# Mutating a minibinder against a CBS domain-containing protein

The target is a CBS domain-containing protein from Thalassiosirophycidae.

Target sequence: MLVSGFMIPYDKVLKCEASSTVDEVLNLMTDWKVSCLVIVLDNKPTGIITKTDMCWCYRNKVPLDSQVGDIMPWTAGIKKVGCNVDRDSAAKFFEKNKVHHAVVVDDHDAPVGLISAMDIATEVAKDARAWPWNRSETGRVVPIH

Starting binder sequence: QSEEELRRERHFAIIQIVIKIVEDLLKEAERIKEDGGDGDEDIEEEIEQAKELLQDFKEVIEDFENN

Modelled complex:
């Protein structure tokens, strides 16, 4: 299964500007019931900001009128996966890089979607629940008594 | 090793990787809730989903180890 088979299409991803304030991002997350936004600058994805980042802002008393593009050095680098990457390779990438979201890109580095670690885990769980050693749909020949 | 046994072992290895990911997701979600992340229904749903996934993976691992 390729990441393009379960990603959120990029046109449906909620976005904010790098100039958006912490308060504006909190309101977007609350109003749209999302846990992350893609930060854009000049229509290009430059970061991913999450509820975890909002909690960090709260703990560190970051002013609500601070711009998100200025305040998240550990989220300033955007993690990307190719749209032809398979689910299991994406899982390895997420575990290795300790990230929970990545922008999906095409062969031209253009954003085409967003994937989450929870969505990867959900897809793996679907296969795990269907796993028997003797499944006939795997093309295995089963002797008849 | 047979080809089927290699596929089984690769599948099992991916499940172990994903367990680590979901454990990290659960830890973060519980921290957001504890920080007064509004106690919203979305974070509670994420916590419940993560726990259900871990239970599902635990059952698969036990089945693998017993067979």
């Amino acid at each position: 299964m390729l990441v393009s088979g379960f990603m959120i299409p990029y046109d449906k991803v909620l976005k904010c500007e790098a100039s958006s304030t912490v308060d504006e991002v909190l309101n977007l997350m609350t109003d749209w019931k999302v846990s992350c936004l893609v930060i854009v600058l000049d229509n290009k994805p430059t970061g991913i900001i999450t509820k975890t980042d909002m909690c960090w802002c709260y703990r560190n008393k970051v002013p609500l009128d601070s711009q998100v593009g200025d305040i998240m050095p550990w989220t300033a680098g955007i993690k990307k996966v190719g749209c032809n990457v398979d689910r299991d390779s994406a899982a390895k990438f997420f575990e290795k890089n300790k990230v929970h979201h990545a922008v999906v890109v095409d062969d031209h580095d253009a954003p085409v979607g967003l994937i989450s670690a929870m969505d990867i885990a959900t897809e793996v769980a679907k296969d795990a629940r269907a796993w028997p050693w003797n499944r006939s749909e795997t093309g295995r020949v089963v002797p008849i008594h | 090793q047979s080809e089927e046994e290699l596929r089984r072992e690769r599948h099992f290895a991916i499940i172990q990787i994903v367990i680590k990911i979901v454990e990290d997701l659960l830890k973060e979600a519980e921290r957001i809730k504890e920080d007064g992340g509004d106690g919203d229904e979305d974070i509670e749903e994420e916590i419940e989903q993560a726990k259900e996934l871990l239970q599902d993976f635990k059952e698969v691992i036990e089945d693998f180890e017993n067979n």

All structures and binding outcomes here are computed, and none has been measured experimentally.

## Candidate 1: H11F + I21L

In the binder's first helix, His11 packs against and hydrogen-bonds to target Trp131, while Ile21 touches target Ala91 and Glu95. Versus the starting design, H11F + I21L is predicted to be the stronger binder, and it becomes the current lead.

Phe11 gives up the hydrogen bond but spreads across target Val124, Asp127, Ala128 and Trp131. Leu21 reaches target Phe94 and Ala117. Better nonpolar packing probably explains the gain, though neither mutation can be credited alone.

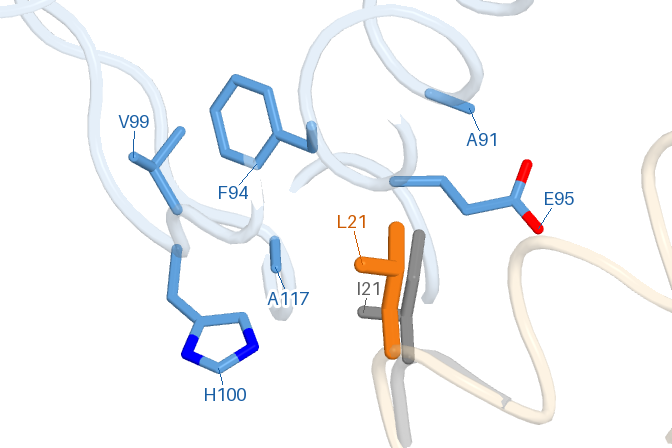
I21L, with the old side chain gray, the new one orange, and target residues including Ala91, Phe94, Glu95 and Ala117 blue. Only one of the repeated predictions is pictured each time, with dashes for its possible hydrogen bonds; only those that persist from model to model count as bonds in the text.

## Candidate 2: R8E + I15F + I17N + L53W

In helix 1, Arg8 touches target Trp131, Ile15 grazes Val124, and Ile17 meets Ala91 and Glu95. In helix 2, Leu53 rests on target Ala121. For this binder, the combination is predicted to hinder binding severely.

The modeled binder has no reliable placement on the target, so contacts cannot explain the loss.

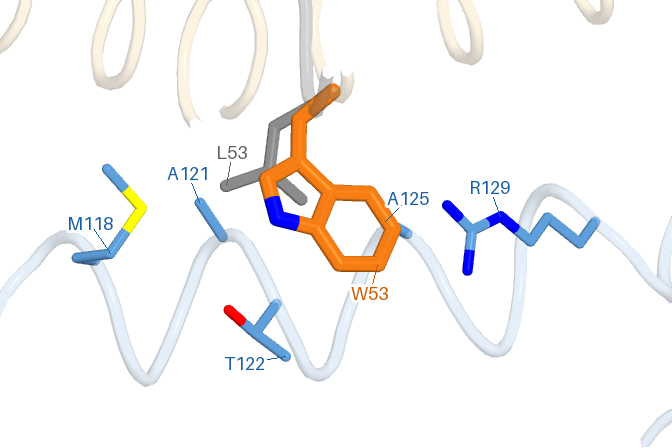
L53W near target Met118, Ala121, Thr122 and Ala125.

## Candidate 3: L25Y + E28P + F57M + D63N

Binder Leu25 sits against target His100, Ala117 and Met118, and Glu28 hydrogen-bonds to target Thr52 and His100. In helix 2, Phe57 covers target Val124, Ala125 and Ala128, while Asp63 grazes Trp133. These mutations, placed in the current lead, shift predicted binding very unfavorably.

Tyr25 retains only target Met118, Met57 retains only Ala125, and Pro28 loses the hydrogen bonds. Proline may also strain helix 1, so several causes are plausible.

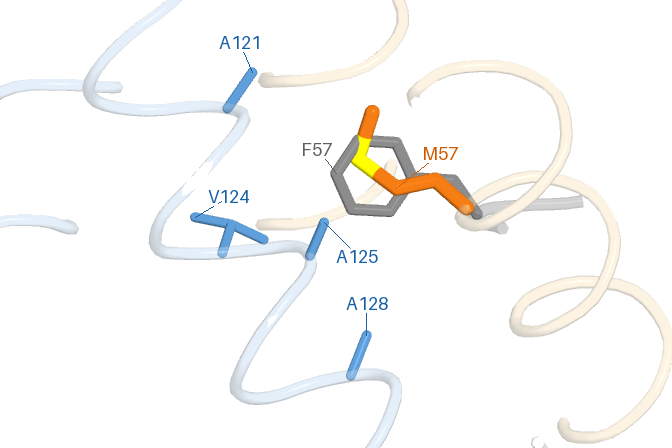
F57M beside target Val124, Ala125 and Ala128.

## Candidate 4: F11H + L25K

Binder Phe11 spans the target patch from Val124 to Trp131, and Leu25 contacts target His100, Ala117 and Met118. Versus the current lead, this variant is predicted to be a much weaker binder.

His11 touches only target Trp131, and Lys25 only Met118. The likely cost is reduced packing at both sites, where polar side chains replace hydrophobic ones.

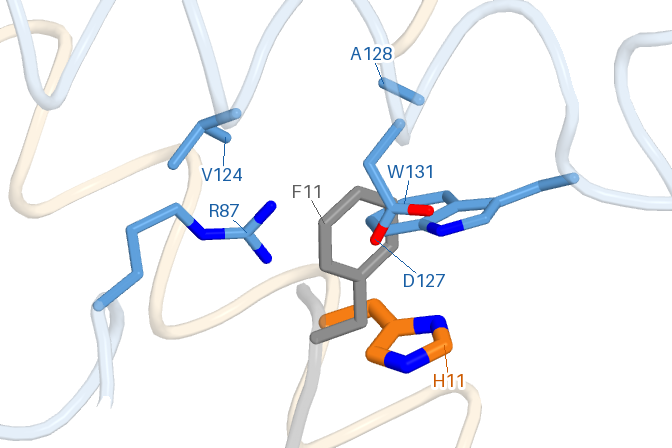
F11H beside target Val124, Asp127, Ala128 and Trp131.

## Candidate 5: V18Y + D24Y + L25H + E52M

Binder Val18 touches target Ala121 and Val124, Asp24 and Leu25 both meet target His100, and Glu52 has no steady partner. These mutations greatly hinder modeled binding.

Tyr18 hydrogen-bonds to target Asp88, and Tyr24 to the backbone of target Lys98. However, His25 keeps only target Met118, and binder Phe11 and Ile14 lose target Val124. The new bonds apparently cannot offset the disturbed packing.

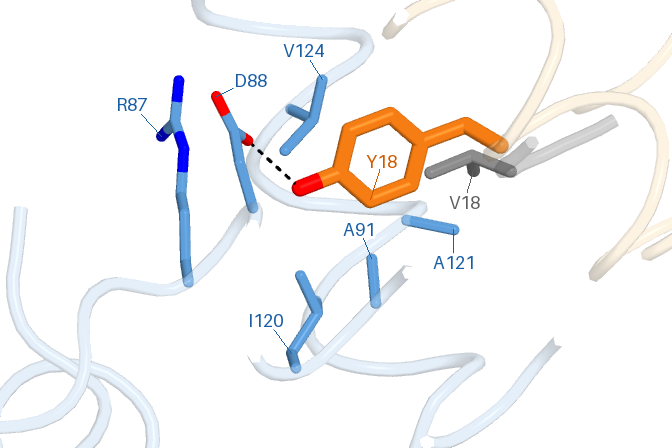
V18Y among target Asp88, Ala91, Ile120, Ala121 and Val124.

## Candidate 6: F11L + D35N

Binder Phe11 covers the patch beside target Trp131. At the far end of helix 1, Asp35 touches target Cys55 and forms a salt bridge with Arg59. F11L + D35N leaves predicted binding about where it was, and the lead is unchanged.

Leu11 still reaches target Asp127 and Trp131, and Asn35 touches Arg59 without the salt bridge. This suggests that leucine preserves enough packing and that the charge pair is dispensable.

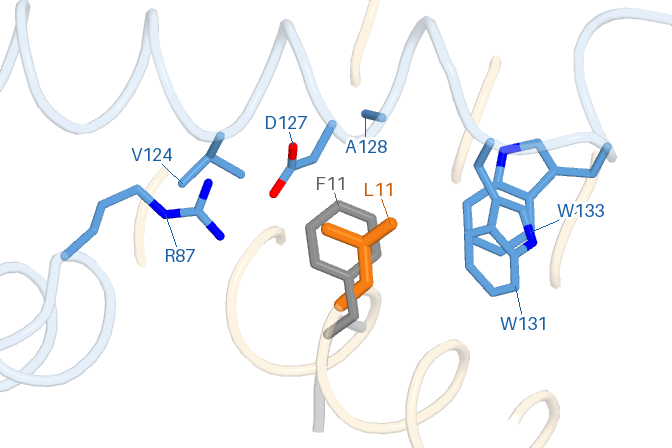
F11L near target Val124, Asp127, Ala128 and Trp131.

## Candidate 7: F11V + I17K

Binder Phe11, lying against target Asp127 and Trp131, now changes along with Ile17, which touches target Ala91 and Glu95. Versus the current lead, this variant is expected to be the weaker binder.

Val11 reaches only target Trp131. Lys17 forms a salt bridge with target Glu95, but binder Lys20 loses its own bridge to that residue. Valine may be too short, while the new charge pair merely replaces an old one.

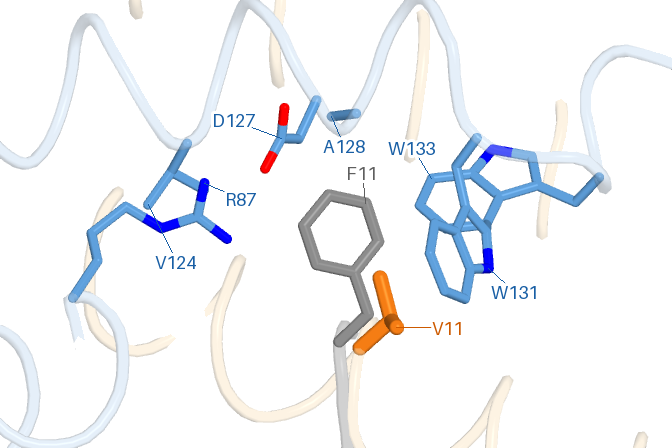
F11V near target Val124, Asp127, Ala128 and Trp131.

## Candidate 8: R8E + E46D + E52K + D63N

Binder Arg8 rests on target Trp131. Glu46 and Asp63 only brush target Met118 and Trp133, respectively, and binder Glu52 makes no lasting contact. For this binder, the set is predicted to be roughly binding-neutral, and it is not kept.

Glu8 lies against target Trp131 and Trp133, and the other sites gain nothing. These peripheral positions seem to tolerate even charge reversal.

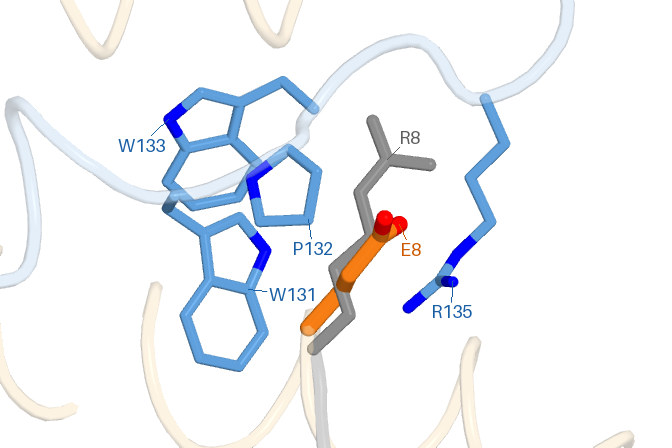
R8E beside target Trp131 and Trp133.

## Candidate 9: D35V + D42E + L53Y + E59R

Binder Asp35 pairs with target Arg59, Asp42 touches target Lys33, and Leu53 touches target Ala121. Glu59 lies farther along helix 2. Placed in the current lead, these mutations shift predicted binding favorably, and all are carried forward.

Tyr53 covers target Met118, Ala121, Thr122 and Ala125 and hydrogen-bonds to Thr122, which loses its bond to binder Gln49. Val35 packs against target Cys55 and Tyr58, Glu42 stays on target Lys33, and the binder's new Arg59 bonds to the backbone of target Ala128. Broader packing probably contributes, but the individual effects are unresolved.

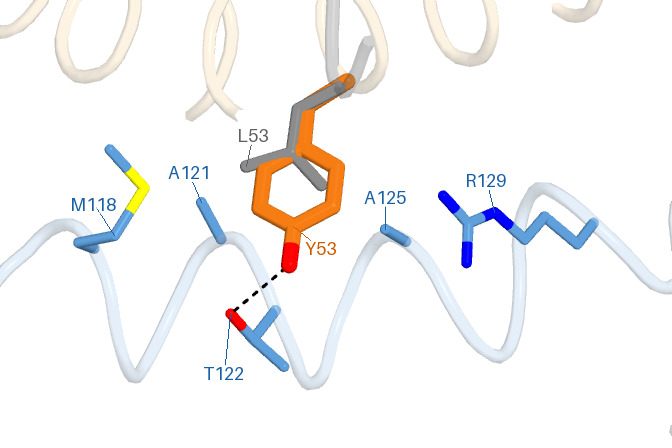
L53Y beside target Met118, Ala121, Thr122 and Ala125.

## Candidate 10: R7L + E42T

Binder Arg7 grazes target Trp133, and Glu42 rests on target Lys33. Versus the current lead, the variant is predicted to be about as good a binder, and the lead stands.

Leu7 brushes target Trp133 and Val141, while Thr42 brushes Lys33 and Lys51. Such marginal contacts probably contribute little.

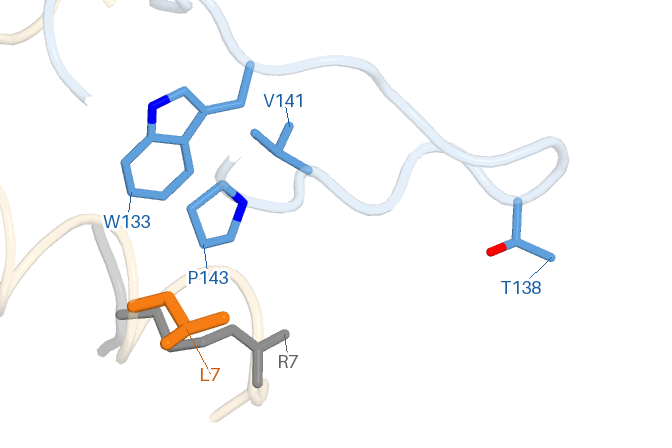
R7L near target Trp133 and Val141.

## Candidate 11: L25F + Y53W

Binder Leu25 fits against target His100, Ala117 and Met118, while Tyr53 lies along a target helix and bonds to Thr122. L25F + Y53W is predicted to hinder binding.

Trp53 preserves the packing but loses the hydrogen bond. Phe25 keeps only target Met118, as tyrosine, lysine and histidine did, suggesting that this site needs leucine's shape as well as its hydrophobicity.

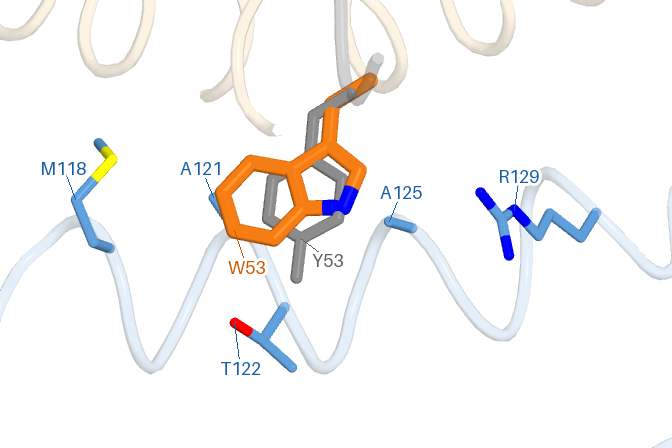
Y53W beside target Met118, Ala121, Thr122 and Ala125.

## Candidate 12: D24Y + E46I + V60H + F64Y

Binder Asp24 touches target His100, and Glu46 touches Met118. Near the end of helix 2, Val60 and Phe64 both meet target Trp131. In the current lead, these mutations shift computed binding unfavorably.

Tyr24 stays on target His100, but His60 keeps only Ala128 and Tyr64 has no steady partner. Binder Asp63 also loses its hydrogen bond to target Trp131. Looser packing around that tryptophan is a plausible cause.

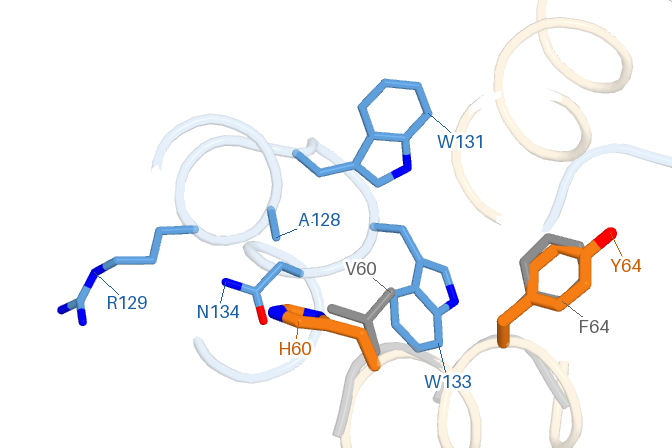
V60H + F64Y near target Ala128, Trp131 and Trp133.

## Candidate 13: R8Q + I14T + I43T + E46M

Binder Ile14 contacts target Asp88, Lys92 and Val124. Arg8, Ile43 and Glu46 touch target Trp131, Lys51 and Met118, respectively. The variant is expected to bind about as well as the current lead and is not adopted.

Thr14 packs less widely but hydrogen-bonds to target Asp88, which may compensate. Gln8 retains target Trp131, while Thr43 and Met46 make only glancing contact.

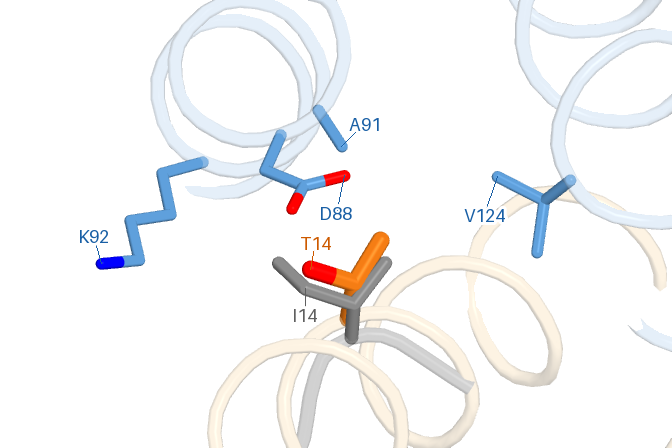
I14T among target Asp88, Ala91, Lys92 and Val124.

## Candidate 14: E30Q + E42Q + Y53A + D63E

Binder Tyr53 and Asp63 pack against and hydrogen-bond to target Thr122 and Trp131, respectively. Glu42 touches target Lys33, and binder Glu30 has no steady partner. For this binder, the set hinders modeled binding.

Ala53 only grazes target Met118 and Ala125, and Glu63 loses Trp131. These losses likely outweigh a new hydrogen bond from Gln42 to target Lys51.

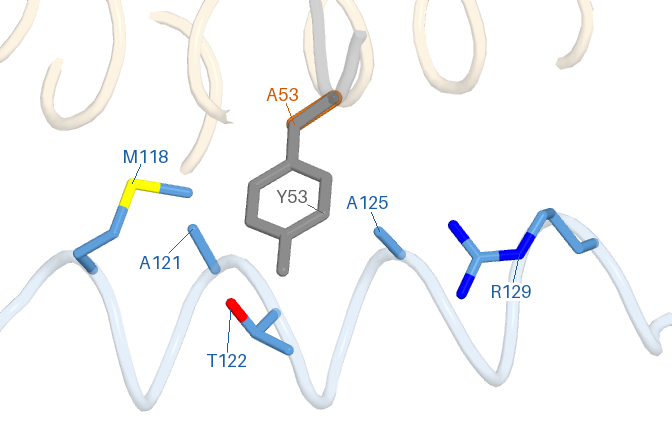
Y53A near target Met118, Ala121, Thr122 and Ala125.

## Candidate 15: I14T + I43T

This pair from candidate 13 replaces binder Ile14, against target Asp88, Lys92 and Val124, and Ile43, against target Lys51. It leaves predicted binding essentially where it was, so the lead stays.

Thr14 hydrogen-bonds to target Asp88, and Thr43 to Lys51. Beside these charged residues, a polar bond seems a fair exchange for nonpolar packing.

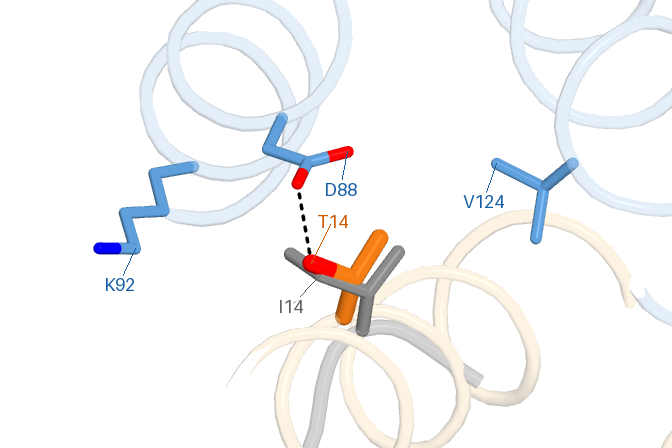
I14T beside target Asp88, Lys92 and Val124.

## Candidate 16: V22A + D40Y + E46D + F57N

Binder Val22 grazes target Ala121, and Asp40, in the binder's loop, forms a salt bridge with target Lys51. Glu46 meets target Met118, and Phe57 covers Val124, Ala125 and Ala128. Versus the current lead, this variant is predicted to bind far more weakly.

The binder shifts on the target. Asn57 keeps only target Ala128, Tyr40 cannot form the salt bridge, and binder Tyr53 loses target Met118 and Ala121. Removing the phenylalanine ring may help unseat helix 2.

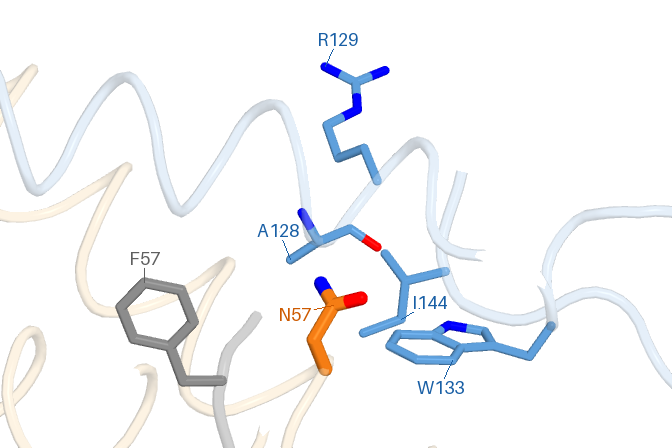
F57N, with the old binder overlaid on the new pose, near target Ala128, Arg129 and Trp133.

## Candidate 17: I14P + Q49H

Binder Ile14 lies against target Asp88, Lys92 and Val124, while Gln49 brushes target Met118 and Thr122. I14P + Q49H is predicted to hinder binding greatly.

Pro14 retains only target Asp88, His49 has no stable contact, and binder Phe11 loses target Asp127 and Ala128. Since threonine is tolerated at position 14, helix distortion by proline is a likelier cause than the loss of isoleucine.

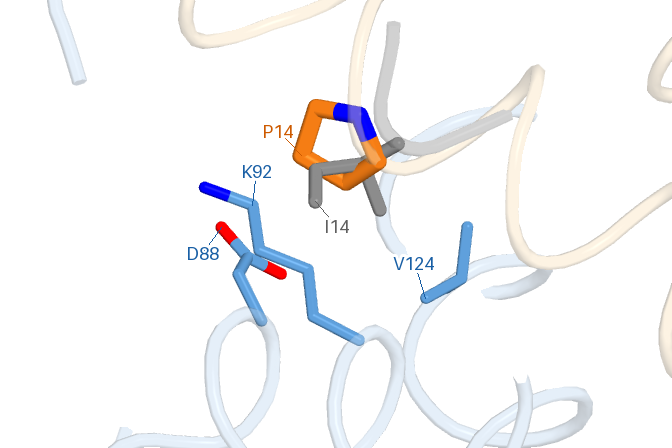
I14P beside target Asp88, Lys92 and Val124.

## Candidate 18: R8F + L21W

Binder Arg8 touches target Trp131, and Leu21 nestles among target Ala91, Phe94, Glu95 and Ala117. Placed in the current lead, R8F + L21W shifts modeled binding unfavorably.

Phe8 adds target Trp133 and Trp21 reaches Ile120, but binder Ile17 loses target Ala91 and Lys92, and Val18 loses Val124. The bulky indole may push its neighbors off the surface.

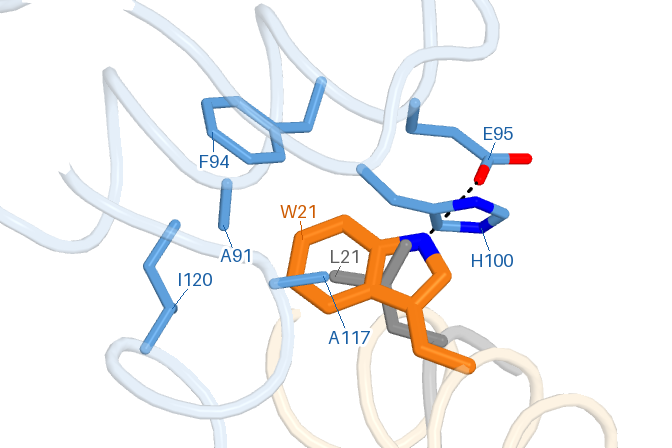
L21W among target Ala91, Phe94, Ala117 and Ile120.

## Candidate 19: I43L + E46H + F57W + V60L

Along binder helix 2, Ile43 touches target Lys51, Glu46 meets Met118, Phe57 covers Val124, Ala125 and Ala128, and Val60 contacts Ala128 and Trp131. Versus the current lead, this variant is expected to be a far weaker binder.

Trp57 trades target Ala128 for Ala121, while the other mutated sites keep little or no contact. Larger side chains may prevent the helix from lying close.

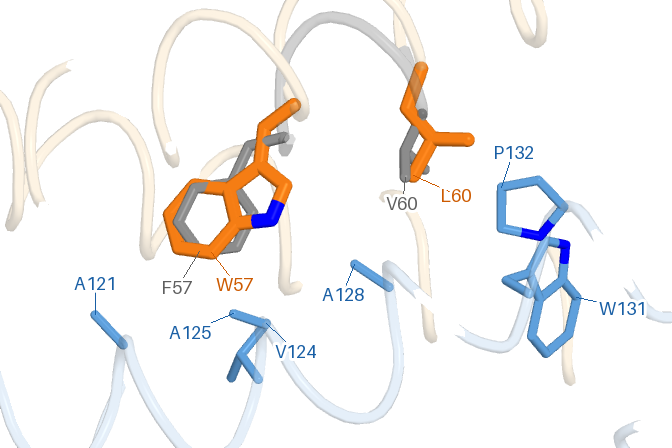
F57W + V60L near target Ala121, Val124, Ala125, Ala128 and Trp131.

## What this target wants from a binder

The best design overall is candidate 9, which carries H11F + I21L + D35V + D42E + L53Y + E59R. It is predicted to bind far better than the starting design, with a confidently modeled interface.

Final binder sequence: QSEEELRRERFFAIIQIVIKLVEDLLKEAERIKEVGGDGDEEIEEEIEQAKEYLQDFKRVIEDFENN

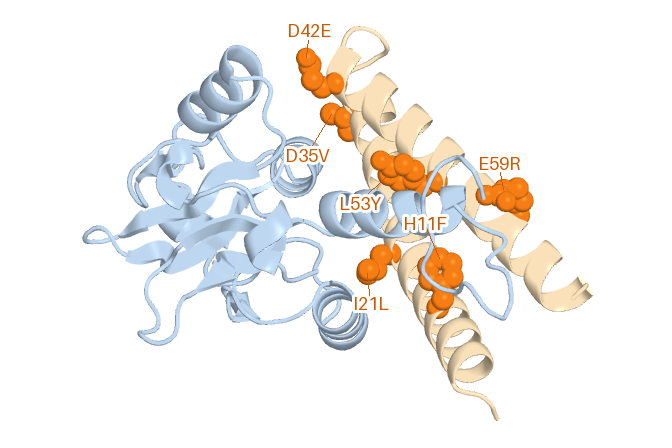
The final complex, with the target pale blue, the binder pale orange, and side chains that differ from the start as orange spheres.

Because every candidate combines mutations, preferences at single positions are inferences. On binder helix 1, the predictions favor a closely fitted hydrophobic stripe: phenylalanine, or perhaps leucine, at 11 against target Asp127 and Trp131, valine at 18, and leucines at 21 and 25 around target Ala117. On helix 2, they favor Tyr53, which both packs and hydrogen-bonds to target Thr122, Phe57 over target Val124, Ala125 and Ala128, and a compact Val60 beside target Trp131.

The favored design also keeps polar links from binder Glu28 to target Thr52 and His100, and from binder Asp40 to target Lys51. Binder positions 7, 8, 42 and 46 appear permissive, and 14 and 43 accept threonine. The predictions disfavor proline within helix 1, every tested replacement of Leu25 or Phe57, truncation of Tyr53, and bulky aromatics at 18 or 21, which gain contacts at their neighbors' expense.